Side-chain changes in a nanobody modelled against ErpA

The target is ErpA, a bacterial iron-sulfur cluster insertion protein. Its site combines a helical face, hydrophobic strand residues and an adjoining loop. Every structure and binding effect described here is computed, not measured.

Target sequence: MITLTDKAAVKVKQLLESENATELALRVAVRPGGCSGYSYEMFFDGEFAADDLVQTFGDVKVVVDPASLQLLEGANLDYNDGLQDAGFKITNPNASRSCGCGQSFS

Starting nanobody (VHH) sequence: EVQLVESGGGVVQPGRSLRLSCAASGFKISLDLMHWVRQAPGKGLEWIGNINSLGDTEYNPSLKSLVTISRDDSTNTLYLQMNSLRAEDTAIYYCARQSLFTGEFDYWGKGTLVTVSS

Here is the predicted structure of the unmutated complex.
């Protein structure tokens, strides 16, 4: 399972409403690549496979494919409003090392 | 569809002030991290500053005393106020959105040309 903080869930809902896309979910995936060997990918998606994990946080859905879930189990998604480090941040217990930007791990 | 359209550029005399606009559609600029960037002829991109969802701004230290970034949420428009313009401020000025997911600039306007000349 993945967790979303309240700040992250509120921000995702706001962004979906802002883009008139409230029927979509936030897809979180892990792809080969990036500075540490794996990278996170996050985007709004409306096409779900039957074996996707779909979780609901308030009015927001998060969707993860089974392969990505193996690398994301217990991960936490937060959101920061700060100037220098604004954006969504993942804390992943499965990562032994992460890039300084937080967009990749190994 | 996200679009950013800059306007307000033109030929202006040194020492004058100019305000550029960036009209946004397809998203609310009040929810995102917005930037102004410029490119002088034959030079690389130079970051001017940003404004976040809370209305806080940050500026390139070399430009801080000359520029002000603001936005109007009711018209979904980002502004760049430039004062005491100099010939070296001649550039194409772009507005851009920084992705909250990747940290990269995911959308750019086409730019508006400012020429500072007597």
């Amino acid at each position: 399972m993945i967790t979303l903080t309240d700040k992250a869930a509120v921000k995702v809902k706001q962004l979906l409403e802002s883009e008139n896309a409230t029927e979509l979910a936030l897809r979180v995936a892990v792809r080969p690549g990036g500075c540490s060997g794996y990278s996170y990918e996050m985007f709004f998606d409306g096409e779900f496979a039957a074996d996707d994990l779909v979780q609901t946080f308030g009015d927001v859905k998060v969707v993860v494919d089974p392969a990505s879930l193996q690398l994301l189990e217990g991960a936490n998604l937060d959101y920061n409003d700060g100037l220098q480090d604004a954006g969504f941040k993942i804390t992943n217990p499965n990562a032994s090392r992460s890039c300084g930007c937080g967009q990749s791990f190994s | 569809e996200v679009q950013l359209v800059e306007s307000g550029g033109g030929v202006v005399q040194p020492g004058r002030s100019l305000r550029l606009s960036c009209a946004a559609s397809g998203f609310k600029i009040s929810l995102d991290l917005m930037h102004w960037v410029r490119q002088a002829p034959g030079k690389g991109l130079e970051w001017i500053g940003n404004i976040n969802s809370l209305g806080d701004t940050e500026y390139n230290p070399s430009l801080k005393s000359l520029v002000t970034i603001s936005r109007d949420d009711s018209t979904n428009t980002l502004y760049l106020q430039m004062n005491s313009l100099r010939a070296e401020d001649t550039a194409i000025y772009y507005c851009a959105r920084q992705s909250l997911f990747t940290g990269e600039f995911d959308y750019w306007g086409k730019g508006t040309l400012v020429t500072v000349s007597s």

Numbering is sequential along each chain and follows no antibody scheme. Of the binder's three recognition loops, CDR1 initially meets target helix residues K11, Q14 and S18, and CDR2 meets target loop residues D81 and L83. CDR3 reaches the hydrophobic patch around target F88, and its R97 forms a salt bridge with target E19. Each trial modifies the current lead, the best design so far.

Trial 1. The changes are D56→I, L100→F and F101→L. Binder D56 touches target L83; L100 contacts target L15, Y79, G87 and F88, with a backbone hydrogen bond to F88; F101 rests against target L26, M42, F44 and F88. Given these changes, the binder is predicted to bind far worse. The variant cannot be placed reliably, suggesting that hydrophobic character alone is insufficient at these positions.

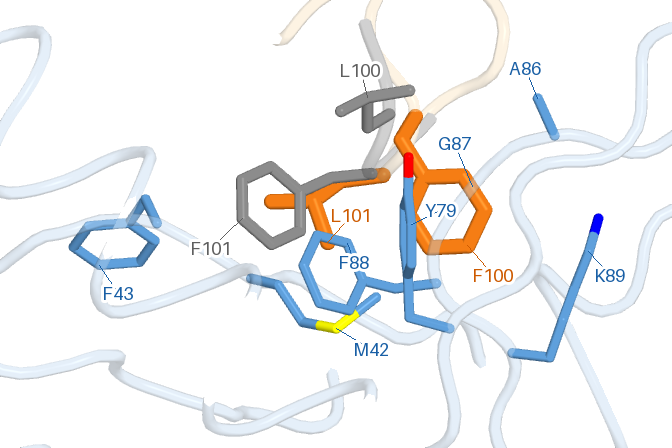
L100→F and F101→L are overlaid on the earlier pose near target M42, Y79 and F88, with old side chains gray, new ones orange and target residues blue. In every panel, a dashed line is a polar contact in that particular model; the text follows the consensus of the predictions, so the two can differ.

Trial 2. K28→T, L31→S and F101→Y are combined. Binder K28 touches target S18, L31 touches target Q14 and hydrogen-bonds through its backbone to K11, and F101 occupies the hydrophobic patch. The combination greatly weakens predicted affinity. No dependable pose emerges; lost helix packing or a hydroxyl in nonpolar surroundings could be responsible.

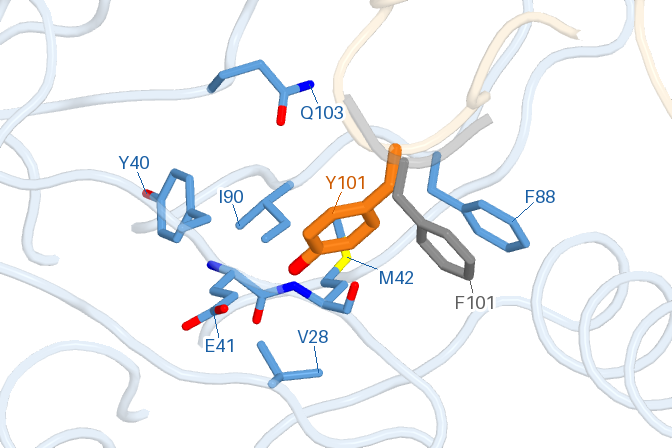
F101→Y is overlaid on the earlier pose near target Y40, M42 and F88.

Trial 3. D56→N and E58→D alter two CDR2 residues that lie against target L83. Under these changes, modelled binding is better, and both are carried forward. Both new residues still touch L83, and binder D58 gains a hydrogen bond to target Q84, although binder R97 loses its salt bridge. The shorter acid may position its carboxylate more favorably, but neither change is tested alone.

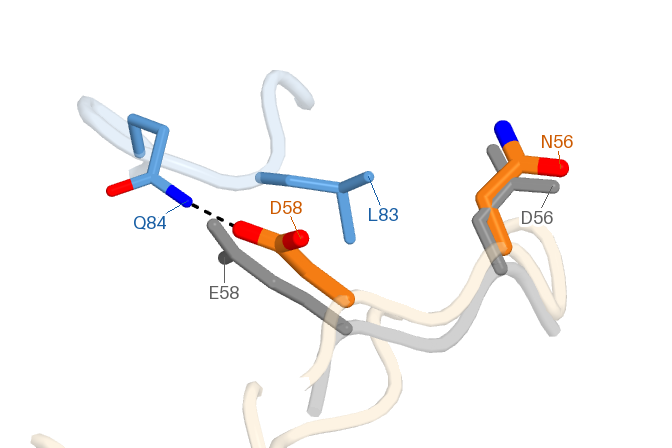
E58→D and D56→N appear beside target L83 and Q84.

Trial 4. L33→G removes a CDR1 side chain that grazes target L83 and A86, while N56→D restores the acid against target L83. With these changes made, the current lead is expected to remain the better binder. Binder G33 has no persistent target contact, and D56 still touches L83. Greater loop flexibility or the restored charge may explain the decline.

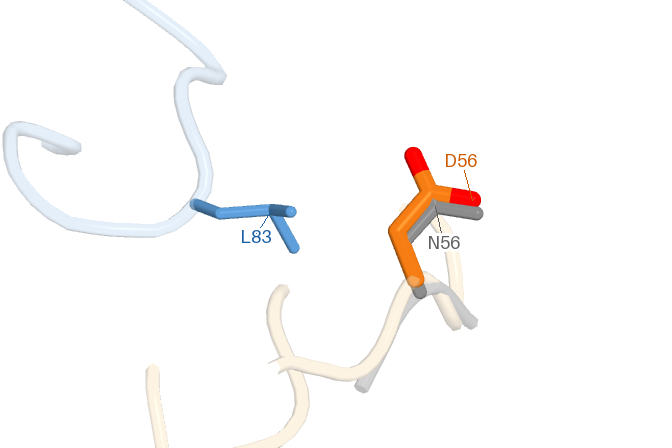
N56→D appears beside target L83.

Trial 5. D58→E lengthens the residue contacting target L83 and Q84, and L100→F enlarges the leucine now against target Y79, A86, G87 and F88. Given this pair, the binder is expected to bind much worse. Its placement becomes uncertain. Because the starting design accommodates E58, crowding by phenylalanine is the likelier cause.

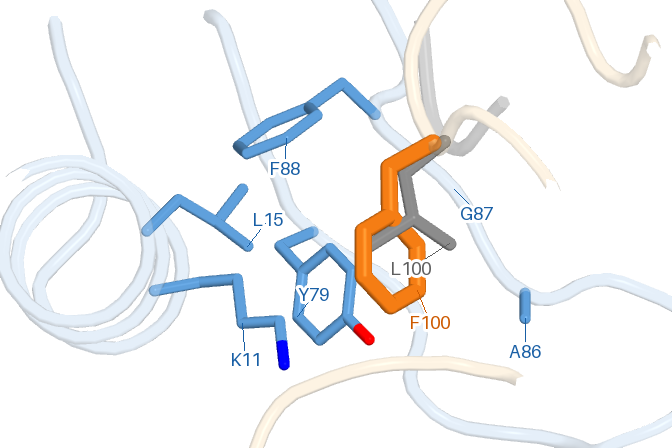
L100→F is shown among target L15, Y79 and F88.

Trial 6. L33→F, N56→T and F101→S affect, respectively, a marginal contact with target L83 and A86, packing against L83, and the hydrophobic patch. The set sharply lowers computed affinity. No reliable complex results, plausibly because a small polar serine cannot replace an aromatic ring, though the other changes may contribute.

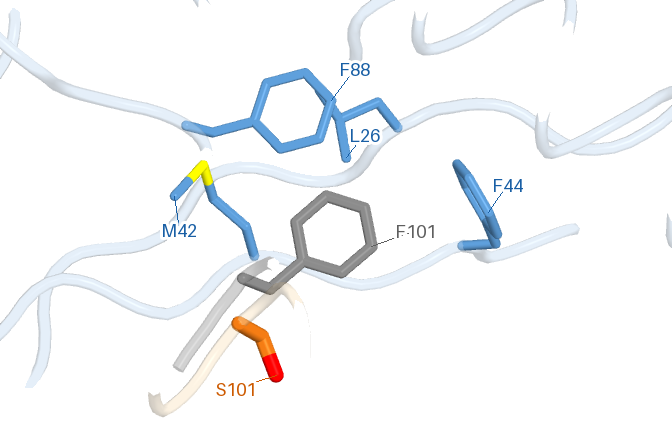
F101→S is overlaid on the earlier pose near target L26, M42, F44 and F88.

Trial 7. The changes are D32→F, L54→G and L100→F. Binder D32 in CDR1 brushes target L15, L54 in CDR2 touches target D81, and L100 sits against target Y79 and F88. Under this combination, predicted binding is far worse. The pose is unresolved; L100→F is a recurring suspect, but its effect is not isolated.

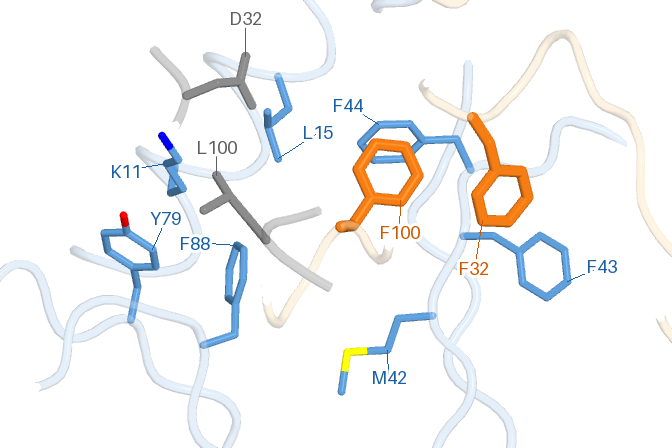
L100→F and D32→F appear with target L15, Y79 and F88.

Trial 8. L31→G, N52→Y and N56→L are combined. Binder L31 contacts target K11 and Q14, both asparagines touch target L83, and N52 hydrogen-bonds to the target D81 backbone. If these changes are made, the current lead stays far ahead in predicted binding. The variant has no trustworthy placement, perhaps because glycine sacrifices helix packing and tyrosine cannot reproduce asparagine's short-reach hydrogen bond.

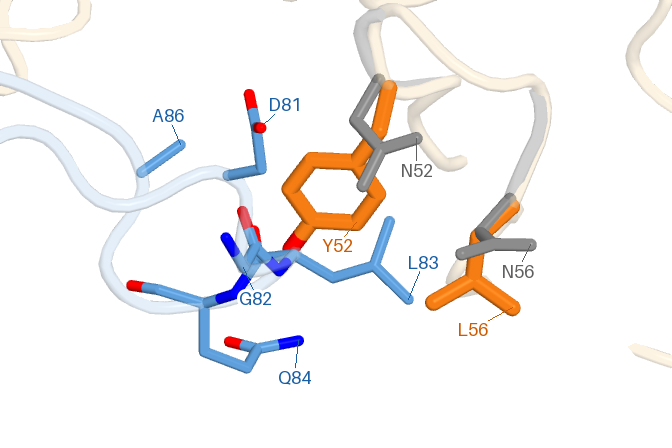
N52→Y and N56→L are overlaid on the earlier pose near target D81 and L83.

Trial 9. S53→I replaces a CDR2 serine hydrogen-bonded to target D81, and N56→Y enlarges a neighbor of target L83. Given both, the binder is predicted to bind much more weakly. New contacts cannot be assigned. Isoleucine lacks the serine hydroxyl, and either larger side chain might crowd the target loop.

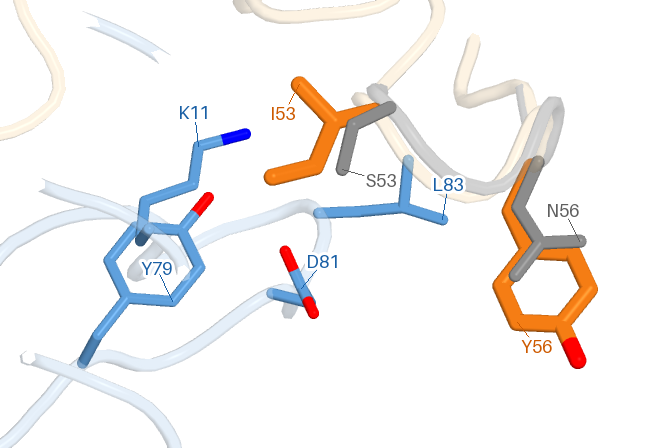
S53→I and N56→Y are overlaid on the earlier pose near target D81 and L83.

Trial 10. S53→N and L100→F alter the hydrogen-bond partner of target D81 and the leucine against target Y79 and F88. The pair greatly reduces expected affinity. No convincing pose is found. Asparagine remains polar but may have the wrong reach, or the bulk at binder position 100 may dominate.

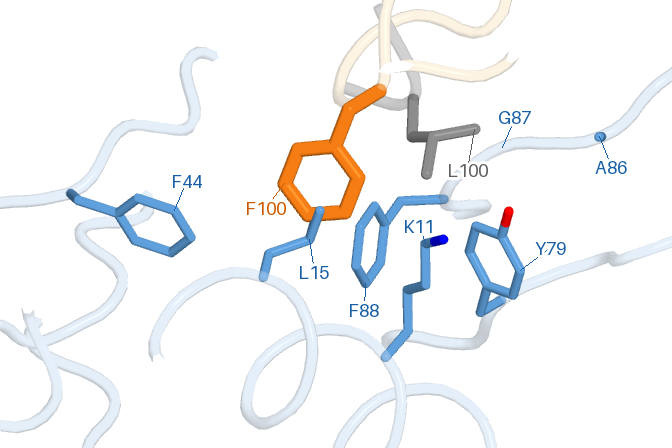
L100→F is shown near target F44, Y79 and F88.

Trial 11. D58→H alone replaces the aspartate that touches target L83 and hydrogen-bonds to Q84. Under this change, computed binding is far worse. The binding geometry becomes uncertain, suggesting that a larger, mostly neutral ring substitutes poorly for the compact carboxylate.

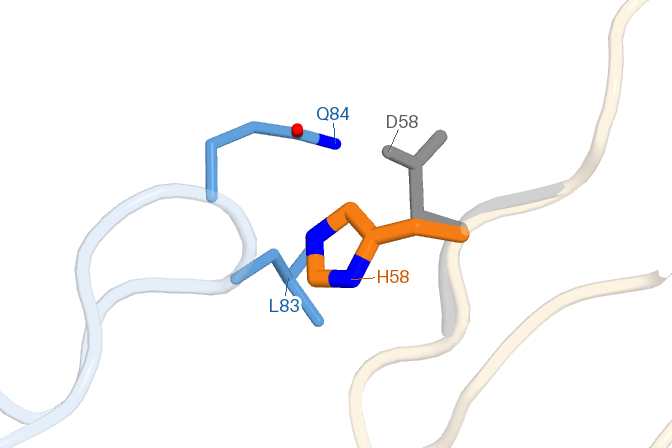
D58→H is overlaid on the earlier pose beside target L83 and Q84.

Trial 12. L33→F alone enlarges the leucine that skims target L83 and A86. With this change made, the current lead remains the better predicted binder. Binder F33 packs against target D81 and A86, so the contacts do not explain the decline.

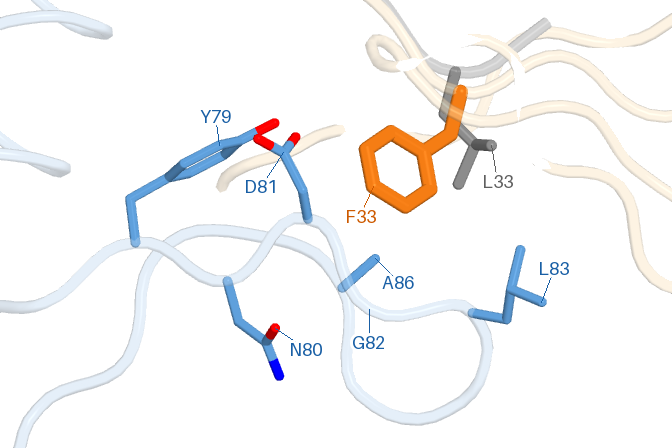
L33→F appears near target D81, L83 and A86.

Trial 13. L33→F is joined by N50→I and L54→D. Binder L33 and CDR2 residue N50 only graze the target loop around L83, while L54 touches target D81. Given all three, the binder is predicted to bind better, and they are carried forward. Binder F33 contacts target Y79, D81 and A86, and I50 packs against target L83; L100 loses its contact with target G87. Binder D54 lies near target D81, a potentially repulsive pairing. Since L33→F alone is unfavorable, the gain appears to need at least one companion, plausibly I50 through its hydrophobic match with L83.

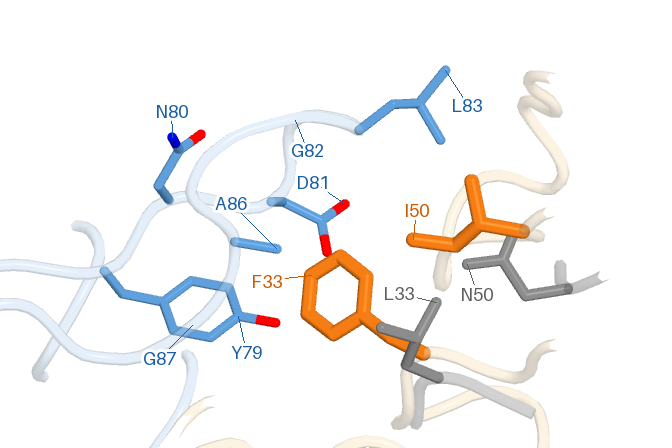
L33→F and N50→I appear with target Y79, D81, L83 and A86.

Trial 14. The changes are L31→N, D54→S and Q98→D. Binder L31 contacts target K11, Q14 and now L15; D54 neighbors target D81; Q98 in CDR3 brushes target A86. The set severely weakens modelled affinity. The variant lacks a reliable pose. Lost helix packing or the new CDR3 charge may outweigh any relief of repulsion at position 54.

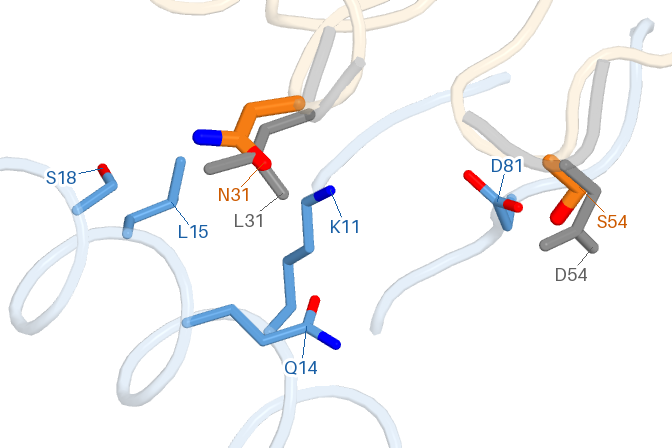
L31→N and D54→S are overlaid on the earlier pose near target Q14, L15 and D81.

Trial 15. N52→D, L100→I and F101→Y alter the hydrogen-bond partner of the target D81 backbone and both residues on the hydrophobic patch. Under these changes, expected binding is far worse. No clear arrangement emerges. Although conservative, the changes add an acid near target D81, shift a side-chain branch and introduce a hydroxyl, any of which could spoil the fit.

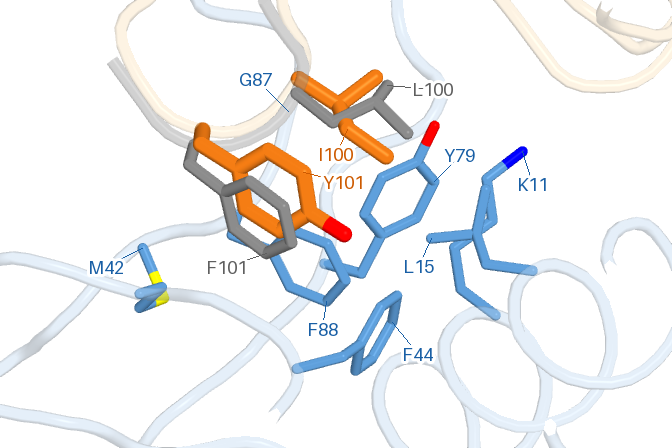
L100→I and F101→Y appear among target L15, M42, F44, Y79 and F88.

Trial 16. D32→Y replaces a CDR1 aspartate that now has no stable target contact. With this change made, the current lead is predicted to be outperformed as a binder, and the change is kept. Binder Y32 packs against target L15, whose nonpolar side chain probably suits an aromatic ring better than a carboxylate.

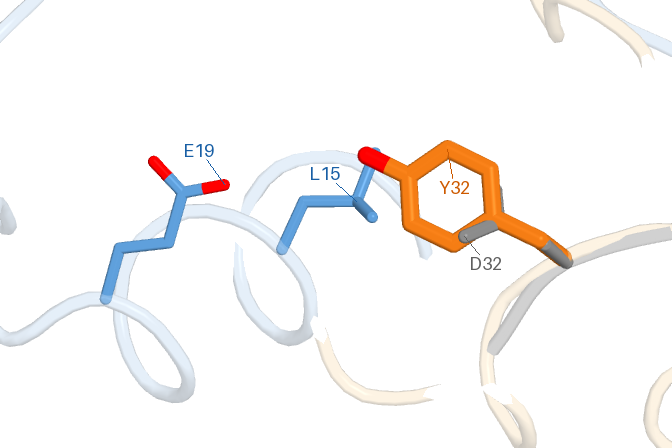
D32→Y appears beside target L15 and E19.

The best design overall comes from trial 16 and carries D32→Y, L33→F, N50→I, L54→D, D56→N and E58→D. It is predicted to bind far better than the starting nanobody, with moderate confidence in its modelled interface.

Final sequence: EVQLVESGGGVVQPGRSLRLSCAASGFKISLYFMHWVRQAPGKGLEWIGIINSDGNTDYNPSLKSLVTISRDDSTNTLYLQMNSLRAEDTAIYYCARQSLFTGEFDYWGKGTLVTVSS

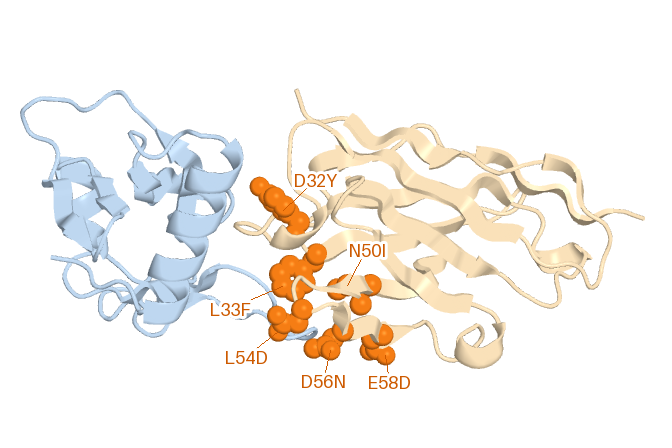
The final complex shows the target in pale blue and the binder in pale orange, with side chains that differ from the start as orange spheres.

For this ErpA site, the predictions favor binder L100 and F101 on the hydrophobic patch around target F88. Every variant replacing either fares far worse, although each carries several changes. Along the target helix, they favor binder L31 and an aromatic Y32 against L15, with K28 retained beside S18.

At the target loop, they favor small polar binder residues N52 and S53 hydrogen-bonding to D81, and hydrophobic I50 against L83. Binder F33 is favored only alongside I50 and D54, and the value of D54 itself is unresolved. Binder N56 and D58 are favored as a pair, though neither is among the final model's main contacts. The predictions argue directly against histidine at binder position 58 and, less conclusively, against bulky residues at 52 or 53, small or polar residues at 31, and any reshaping of 100 and 101.